Engineer: The target is a MarR family winged helix-turn-helix transcriptional regulator from Thermodesulfobacteriota.

Target sequence: MLNNTLAARLKASGIDMTSEQWGAIIILLNEGAMSQGHLGERLHLEKSSVSRLTNGLEKRGWIERTKDSKDSRQRLVEPTPKALETAEQCAIIARSIHEEAQLGMNESEMIASRSLLTKIIKNLEGASK

Starting nanobody, numbered sequentially along the chain: QVQLQESGGGLVQAGGSLRLSCAASGRTSRVYVMGWFRQAPGKEREFVAAILAATGYTYDADSVKGRFAISRDNAKNTVYLQMNSLKPEDTAVYYCAASNLVGFPEGEEEFNYWGQGTQVTVSS

Backbone model:
């Protein structure tokens, strides 16, 4: 129910982001630019899977590729301003859903809802942990 | 690598207003949240209000809701805390803080950079 509500509101807001894409964006925002291989290690993805993921992220304008200043043969992936804005929009929508779900709740219901919010935030942050 | 400089504190009568400013400098590219905390004597530092870097979305503590407003000037990397309808219990040292977390940090441990603080004193 909550996952369907979140997905519906994200889609209505024009945000078409998978959980895997979300996880990659959060890692890049928190840790900064890194090689595609390093990102794959952080996400526990094989080389072909991380290559497909980063190509999709680049197509959406959520990452850019830059040359490593210390080794011009290496390319780094880094998040764009659009990625940060999109991540904030997702977080705001998740927050509003959680606040709506809390209306009229007693203490027992509030404890349960905090567990659900923790899961939602964790899913939005992806493999950053 | 991020420096925060507060200004605008002082003495004000109850019911009055003050505007605090915080200028950020240095490596601000990964500053995703800026905000304000306050600490009254003998009390723990508490969250006041914050603003998200990209969208400008704001959130605040219940104790100041409707009275305080956070805003920003991105051209100067400066955030402001407009404090209205001030009460004696608002007396505290106010700290500017910045976080590199995406989301809605409210705990002091979630903020990486801190200013030196500015005193706000509200007399009755």

Analyst: All structures and binding effects here are computed predictions, not experimental measurements.

Engineer: The first trial is L52G, in the binder's CDR2. Better, worse or a tie?

Analyst: A predicted tie, so the starting design remains the current lead. Leu52 rests against the target's Glu88 and Ile92, while glycine only grazes Glu88. Other contacts are lost, but the binder's Tyr57 and Val102 pick up Glu88, which may compensate.

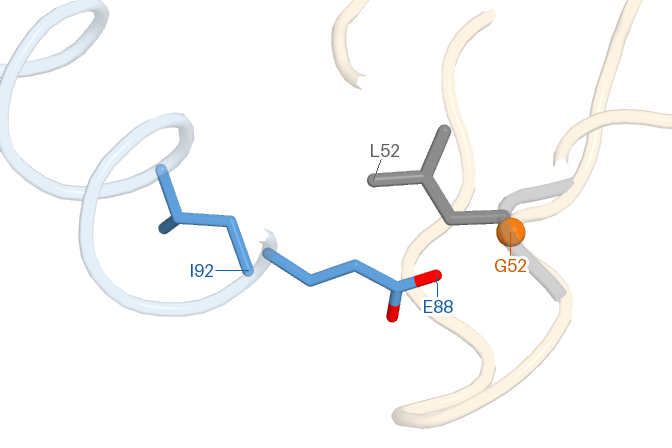
L52G beside target Glu88 and Ile92, with the old side chain gray, the new one orange and target residues blue. Here and below, any dashes link polar atoms that lie close in one sampled model; some don't hold up in repeat predictions, and the text doesn't count them.

Engineer: Would Y59E, also in CDR2, strengthen the grip?

Analyst: No, the predicted grip weakens. Tyr59 only brushes the target's Arg95, and glutamate forms a salt bridge with it. However, the binder's Tyr57 loses Arg95 and its Thr55 loses Ile92, so the charge pair may not repay the lost packing.

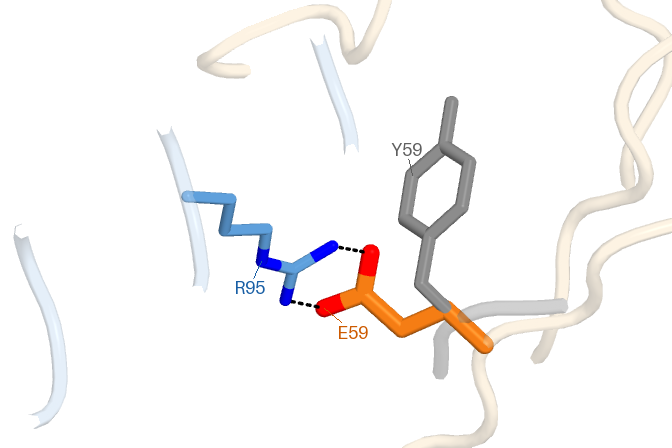
Y59E with target Arg95.

Engineer: Is L52Y worth making?

Analyst: Probably not; binding is predicted to fall. Tyrosine meets the target's Glu88 and Ile92 as leucine does, but binder Thr55 again loses Ile92, and Tyr57 loses Arg95. The ring may crowd its neighbors.

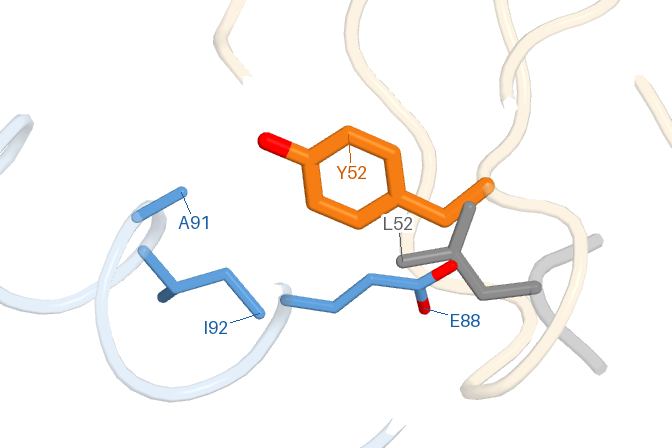
L52Y with target Glu88, Ala91 and Ile92.

Engineer: Does N100S, in CDR3, improve recognition of the target?

Analyst: No, predicted recognition is about the same. Asn100 only skims the target's Asn30, and serine makes no lasting contact, so little seems to be at stake.

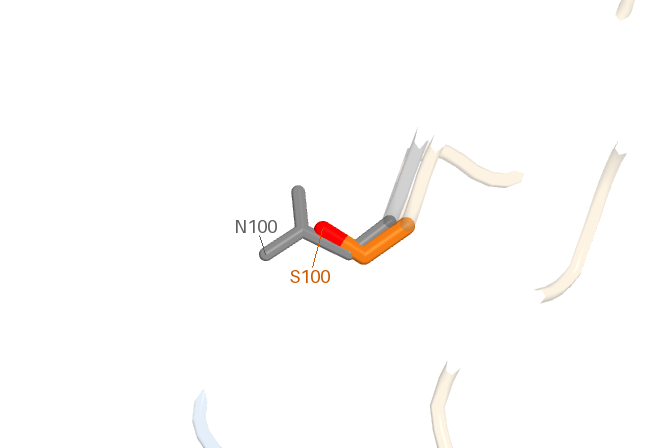
N100S, with no target residue close enough to be drawn.

Engineer: How would you rate L52D?

Analyst: Far worse in the prediction, with no reliable binding pose to inspect. Leucine's contacts are with the target's Glu88 and Ile92, so aspartate would plausibly put a negative charge beside both an acid and a hydrophobic side chain.

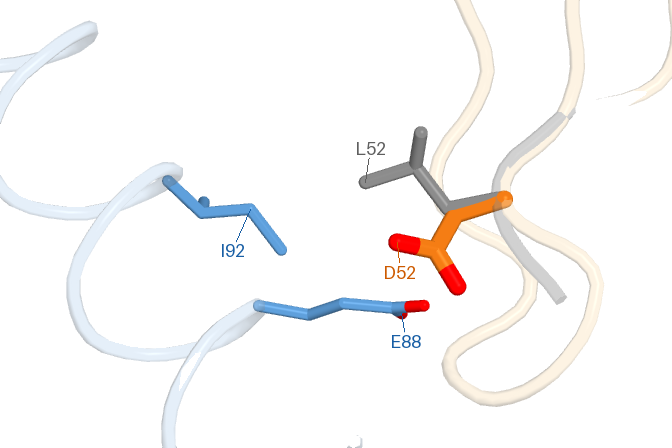
L52D laid onto the earlier design's pose, with target Glu88 and Ile92.

Engineer: Would L52W tighten the hold?

Analyst: No, the modelled hold is much weaker. Tryptophan keeps the target's Glu88 and Ile92 and adds Ala91. But the backbone of binder Ala53 loses its hydrogen bond to Glu88, and Thr55 and Tyr57 lose the same contacts as with tyrosine. The bulk probably disturbs the loop's fit.

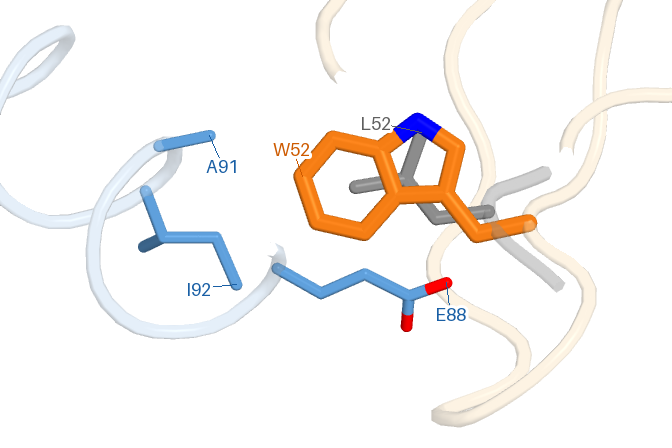
L52W with target Glu88, Ala91 and Ile92.

Engineer: I'm thinking about Y32W in CDR1. Worth it?

Analyst: Probably, yes. A gain in binding is predicted, and this becomes the current lead. Like tyrosine, tryptophan hydrogen-bonds to the backbone of the target's Leu29 and lies against Leu29 and Leu84. The partners are unchanged, though the broader ring may cover those leucines more fully.

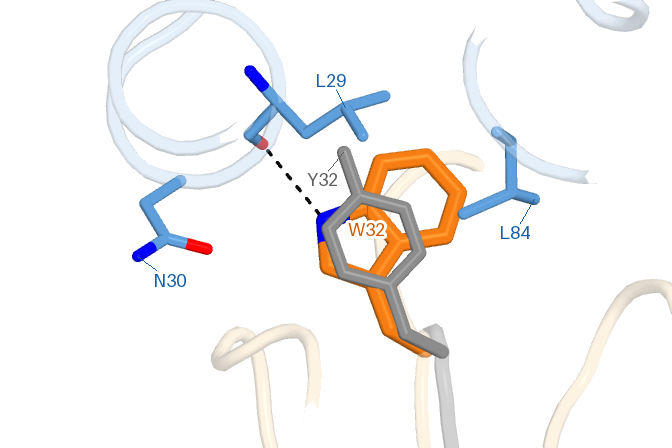
Y32W with target Leu29, Asn30 and Leu84.

Engineer: With Trp32 in place, does Y59Q improve recognition?

Analyst: No, predicted recognition worsens. Glutamine settles against the target's Arg95, which tyrosine hardly reaches, while binder Tyr57 loses that arginine. As with glutamate, engaging Arg95 from here seems to come at Tyr57's expense.

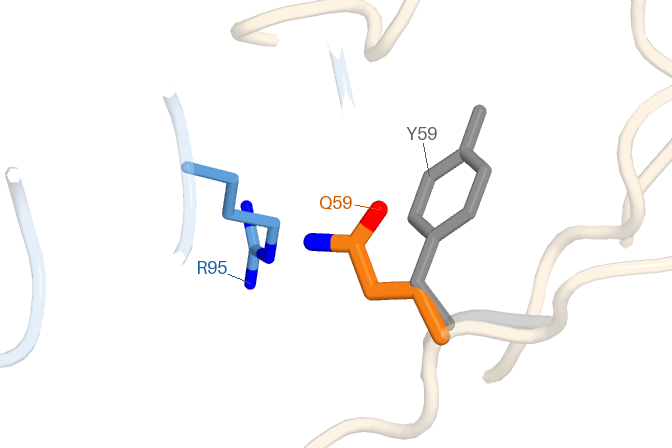
Y59Q with target Arg95.

Engineer: Where does A54V, in CDR2, land against the current lead?

Analyst: It is predicted to be far worse. Ala54 sits against the target's Leu84 and Glu85, with its backbone hydrogen-bonded to Glu88. Valine keeps all that and also presses against Glu88, so the contacts don't explain the drop. Branching close to the backbone may strain the loop.

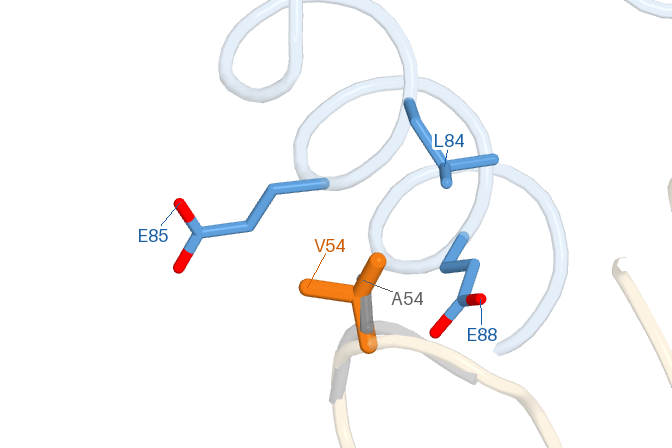
A54V with target Leu84, Glu85 and Glu88.

Engineer: Would A53Y, next door, strengthen binding?

Analyst: No, computed binding weakens. Alanine and tyrosine both hydrogen-bond to the target's Glu88 through the backbone, and the ring finds no partner of its own. The contacts leave the loss unexplained.

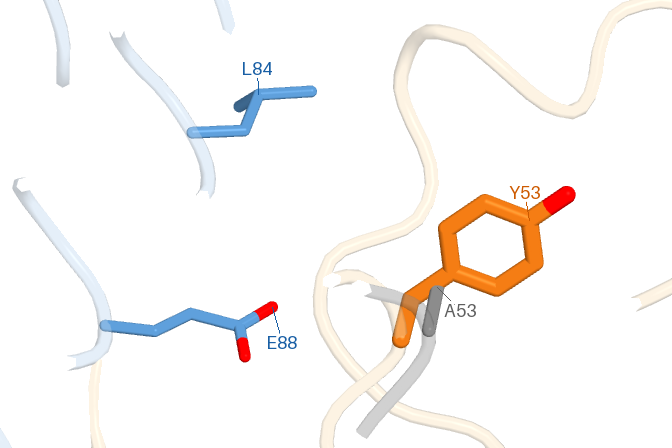
A53Y with target Leu84 and Glu88.

Engineer: Is L52S worth a try?

Analyst: Probably not; a large fall in binding is predicted. Serine trades leucine's packing against the target's Glu88 for a hydrogen bond, and binder Glu106 gains a salt bridge to Arg95. Meanwhile, the binder's Ala53 loses its bond to Glu88, Ala54 leaves Glu85, and Phe104 leaves Arg95. Since glycine is tolerated, the polar group seems a likelier cause than small size.

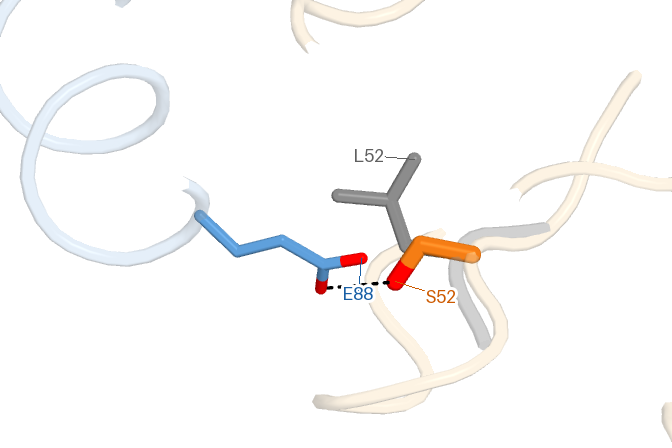
L52S with target Glu88, the old binder laid onto the new pose.

Engineer: Does V102F, in CDR3, give better recognition?

Analyst: Yes, predicted recognition improves, and the current lead now carries both Y32W and V102F. Valine lies against the target's Leu29, with a backbone hydrogen bond to Asn30. Phenylalanine keeps both and reaches Trp22, Ile26, Leu84, Ala87, Glu88 and Ala91. The ring appears to fill a largely hydrophobic pocket that valine leaves open.

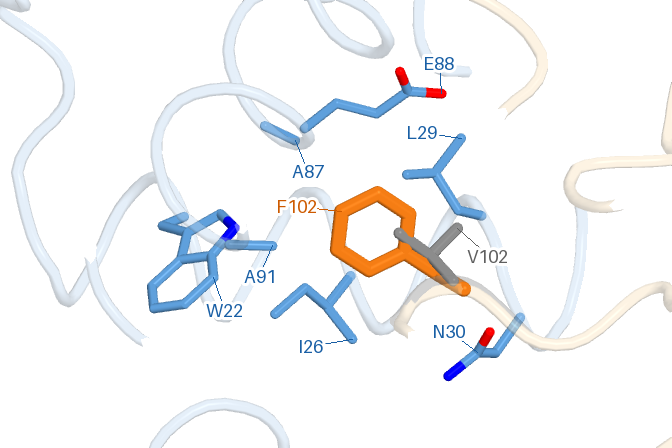
V102F with target Trp22, Ile26, Leu29, Asn30, Ala87, Glu88 and Ala91.

Engineer: Is A54F better, worse or level?

Analyst: Worse, by the prediction. Phenylalanine keeps alanine's contacts with the target's Leu84 and Glu85 and the backbone bond to Glu88, so they offer no clear cause. Alanine seems to fit best here, but size cannot be the whole story, since the smaller valine suffers a steeper drop.

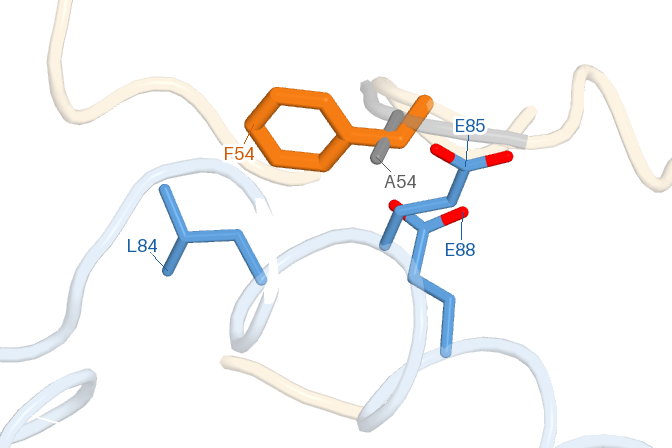
A54F with target Leu84, Glu85 and Glu88.

Engineer: Would N100D firm up the grip?

Analyst: No, predicted binding stays roughly where it is. Asparagine and aspartate both just graze the target's Leu29 and Asn30. As the serine trial also suggests, this position seems peripheral.

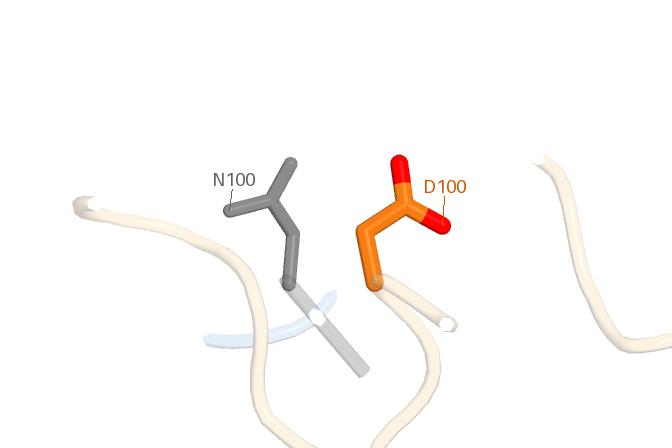
N100D, with no target residue near enough to be drawn.

Engineer: What about Y57K in CDR2? Is that worthwhile?

Analyst: Probably not; binding is predicted to fall sharply, and the variant has no dependable pose. Tyr57 lies against the target's Ile92 and Arg95. Lysine would remove that flat surface and bring a positive charge near the arginine, and either could be responsible.

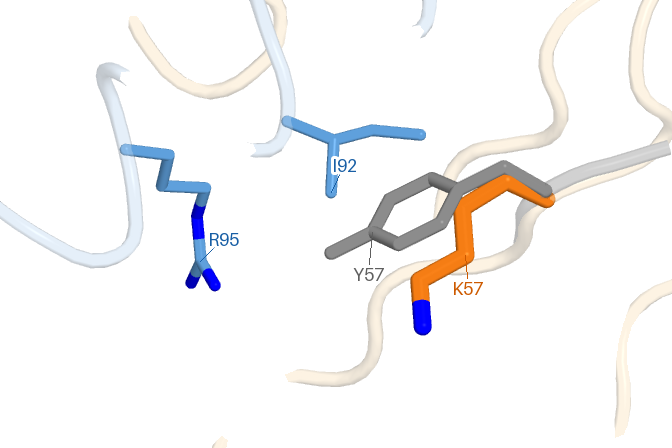
Y57K with target Ile92 and Arg95.

Engineer: Does A53K help the binder recognize the target?

Analyst: No, modelled recognition is essentially unaffected. Lysine keeps alanine's backbone bond to the target's Glu88 and adds a contact with Leu84, but forms no salt bridge. Its flexible chain may be easier to accommodate than tyrosine's ring. The current lead keeps Ala53.

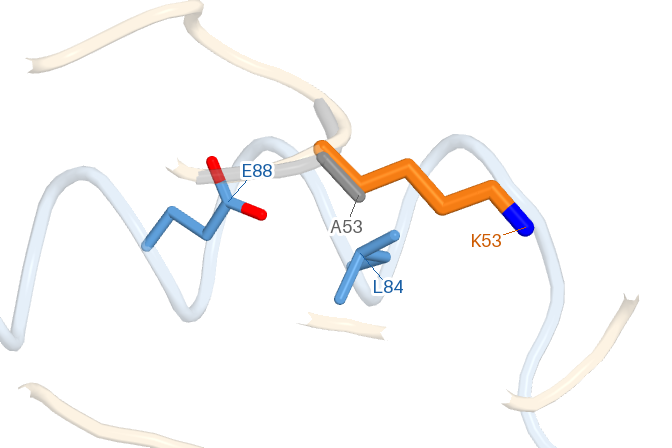
A53K with target Leu84 and Glu88.

Engineer: And your call on L101I, in CDR3?

Analyst: A predicted tie. Leucine and isoleucine each make only glancing contact with the target's Asn30, so reshaping the side chain probably matters little.

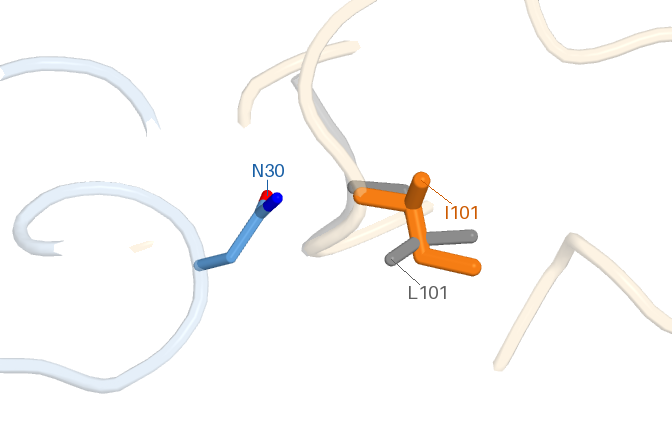
L101I with target Asn30.

Engineer: Which design comes out best overall?

Analyst: The one carrying Y32W and V102F. It is predicted to bind better than the starting nanobody, and its modelled interface is confident.

Final sequence: QVQLQESGGGLVQAGGSLRLSCAASGRTSRVWVMGWFRQAPGKEREFVAAILAATGYTYDADSVKGRFAISRDNAKNTVYLQMNSLKPEDTAVYYCAASNLFGFPEGEEEFNYWGQGTQVTVSS

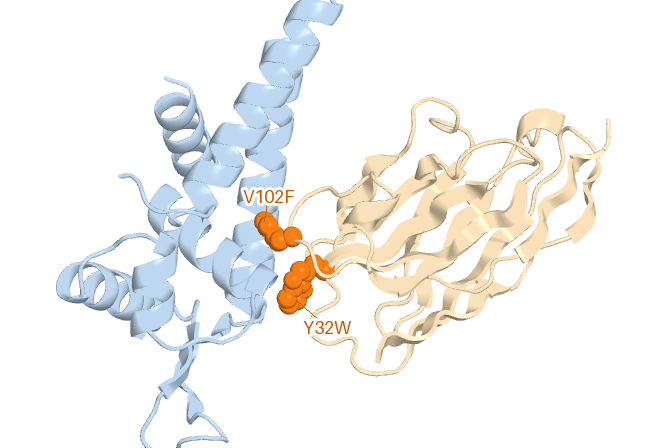
The final complex, with the target pale blue, the binder pale orange and the side chains that differ from the start as orange spheres.

Engineer: So what does this target want from a binder?

Analyst: The predictions favor large aromatic side chains over its hydrophobic patch: phenylalanine at binder position 102, reaching toward the target's Trp22, Ile26 and Ala91, and tryptophan at 32, over Leu29 and Leu84. Binder Tyr57 and Phe104 cover the target's Ile92 and Arg95, and Arg30 hydrogen-bonds to the backbone of target Leu29 and Asn30, though Phe104 and Arg30 are never varied.

The target's Glu88 anchors CDR2, taking hydrogen bonds from the backbone of binder residues 53 to 55 and from the Thr55 side chain. In that loop, the predictions favor leucine or glycine at 52, alanine or lysine at 53, alanine at 54 and tyrosine at 57 and 59. The changes tried at 100 and 101 make little difference.

They argue against aromatic rings at 52 to 54, serine or aspartate at 52, valine at 54, lysine at 57, and reaching for Arg95 with glutamate or glutamine at 59. On this surface, a new polar contact is not predicted to pay off when it comes with the loss of existing packing.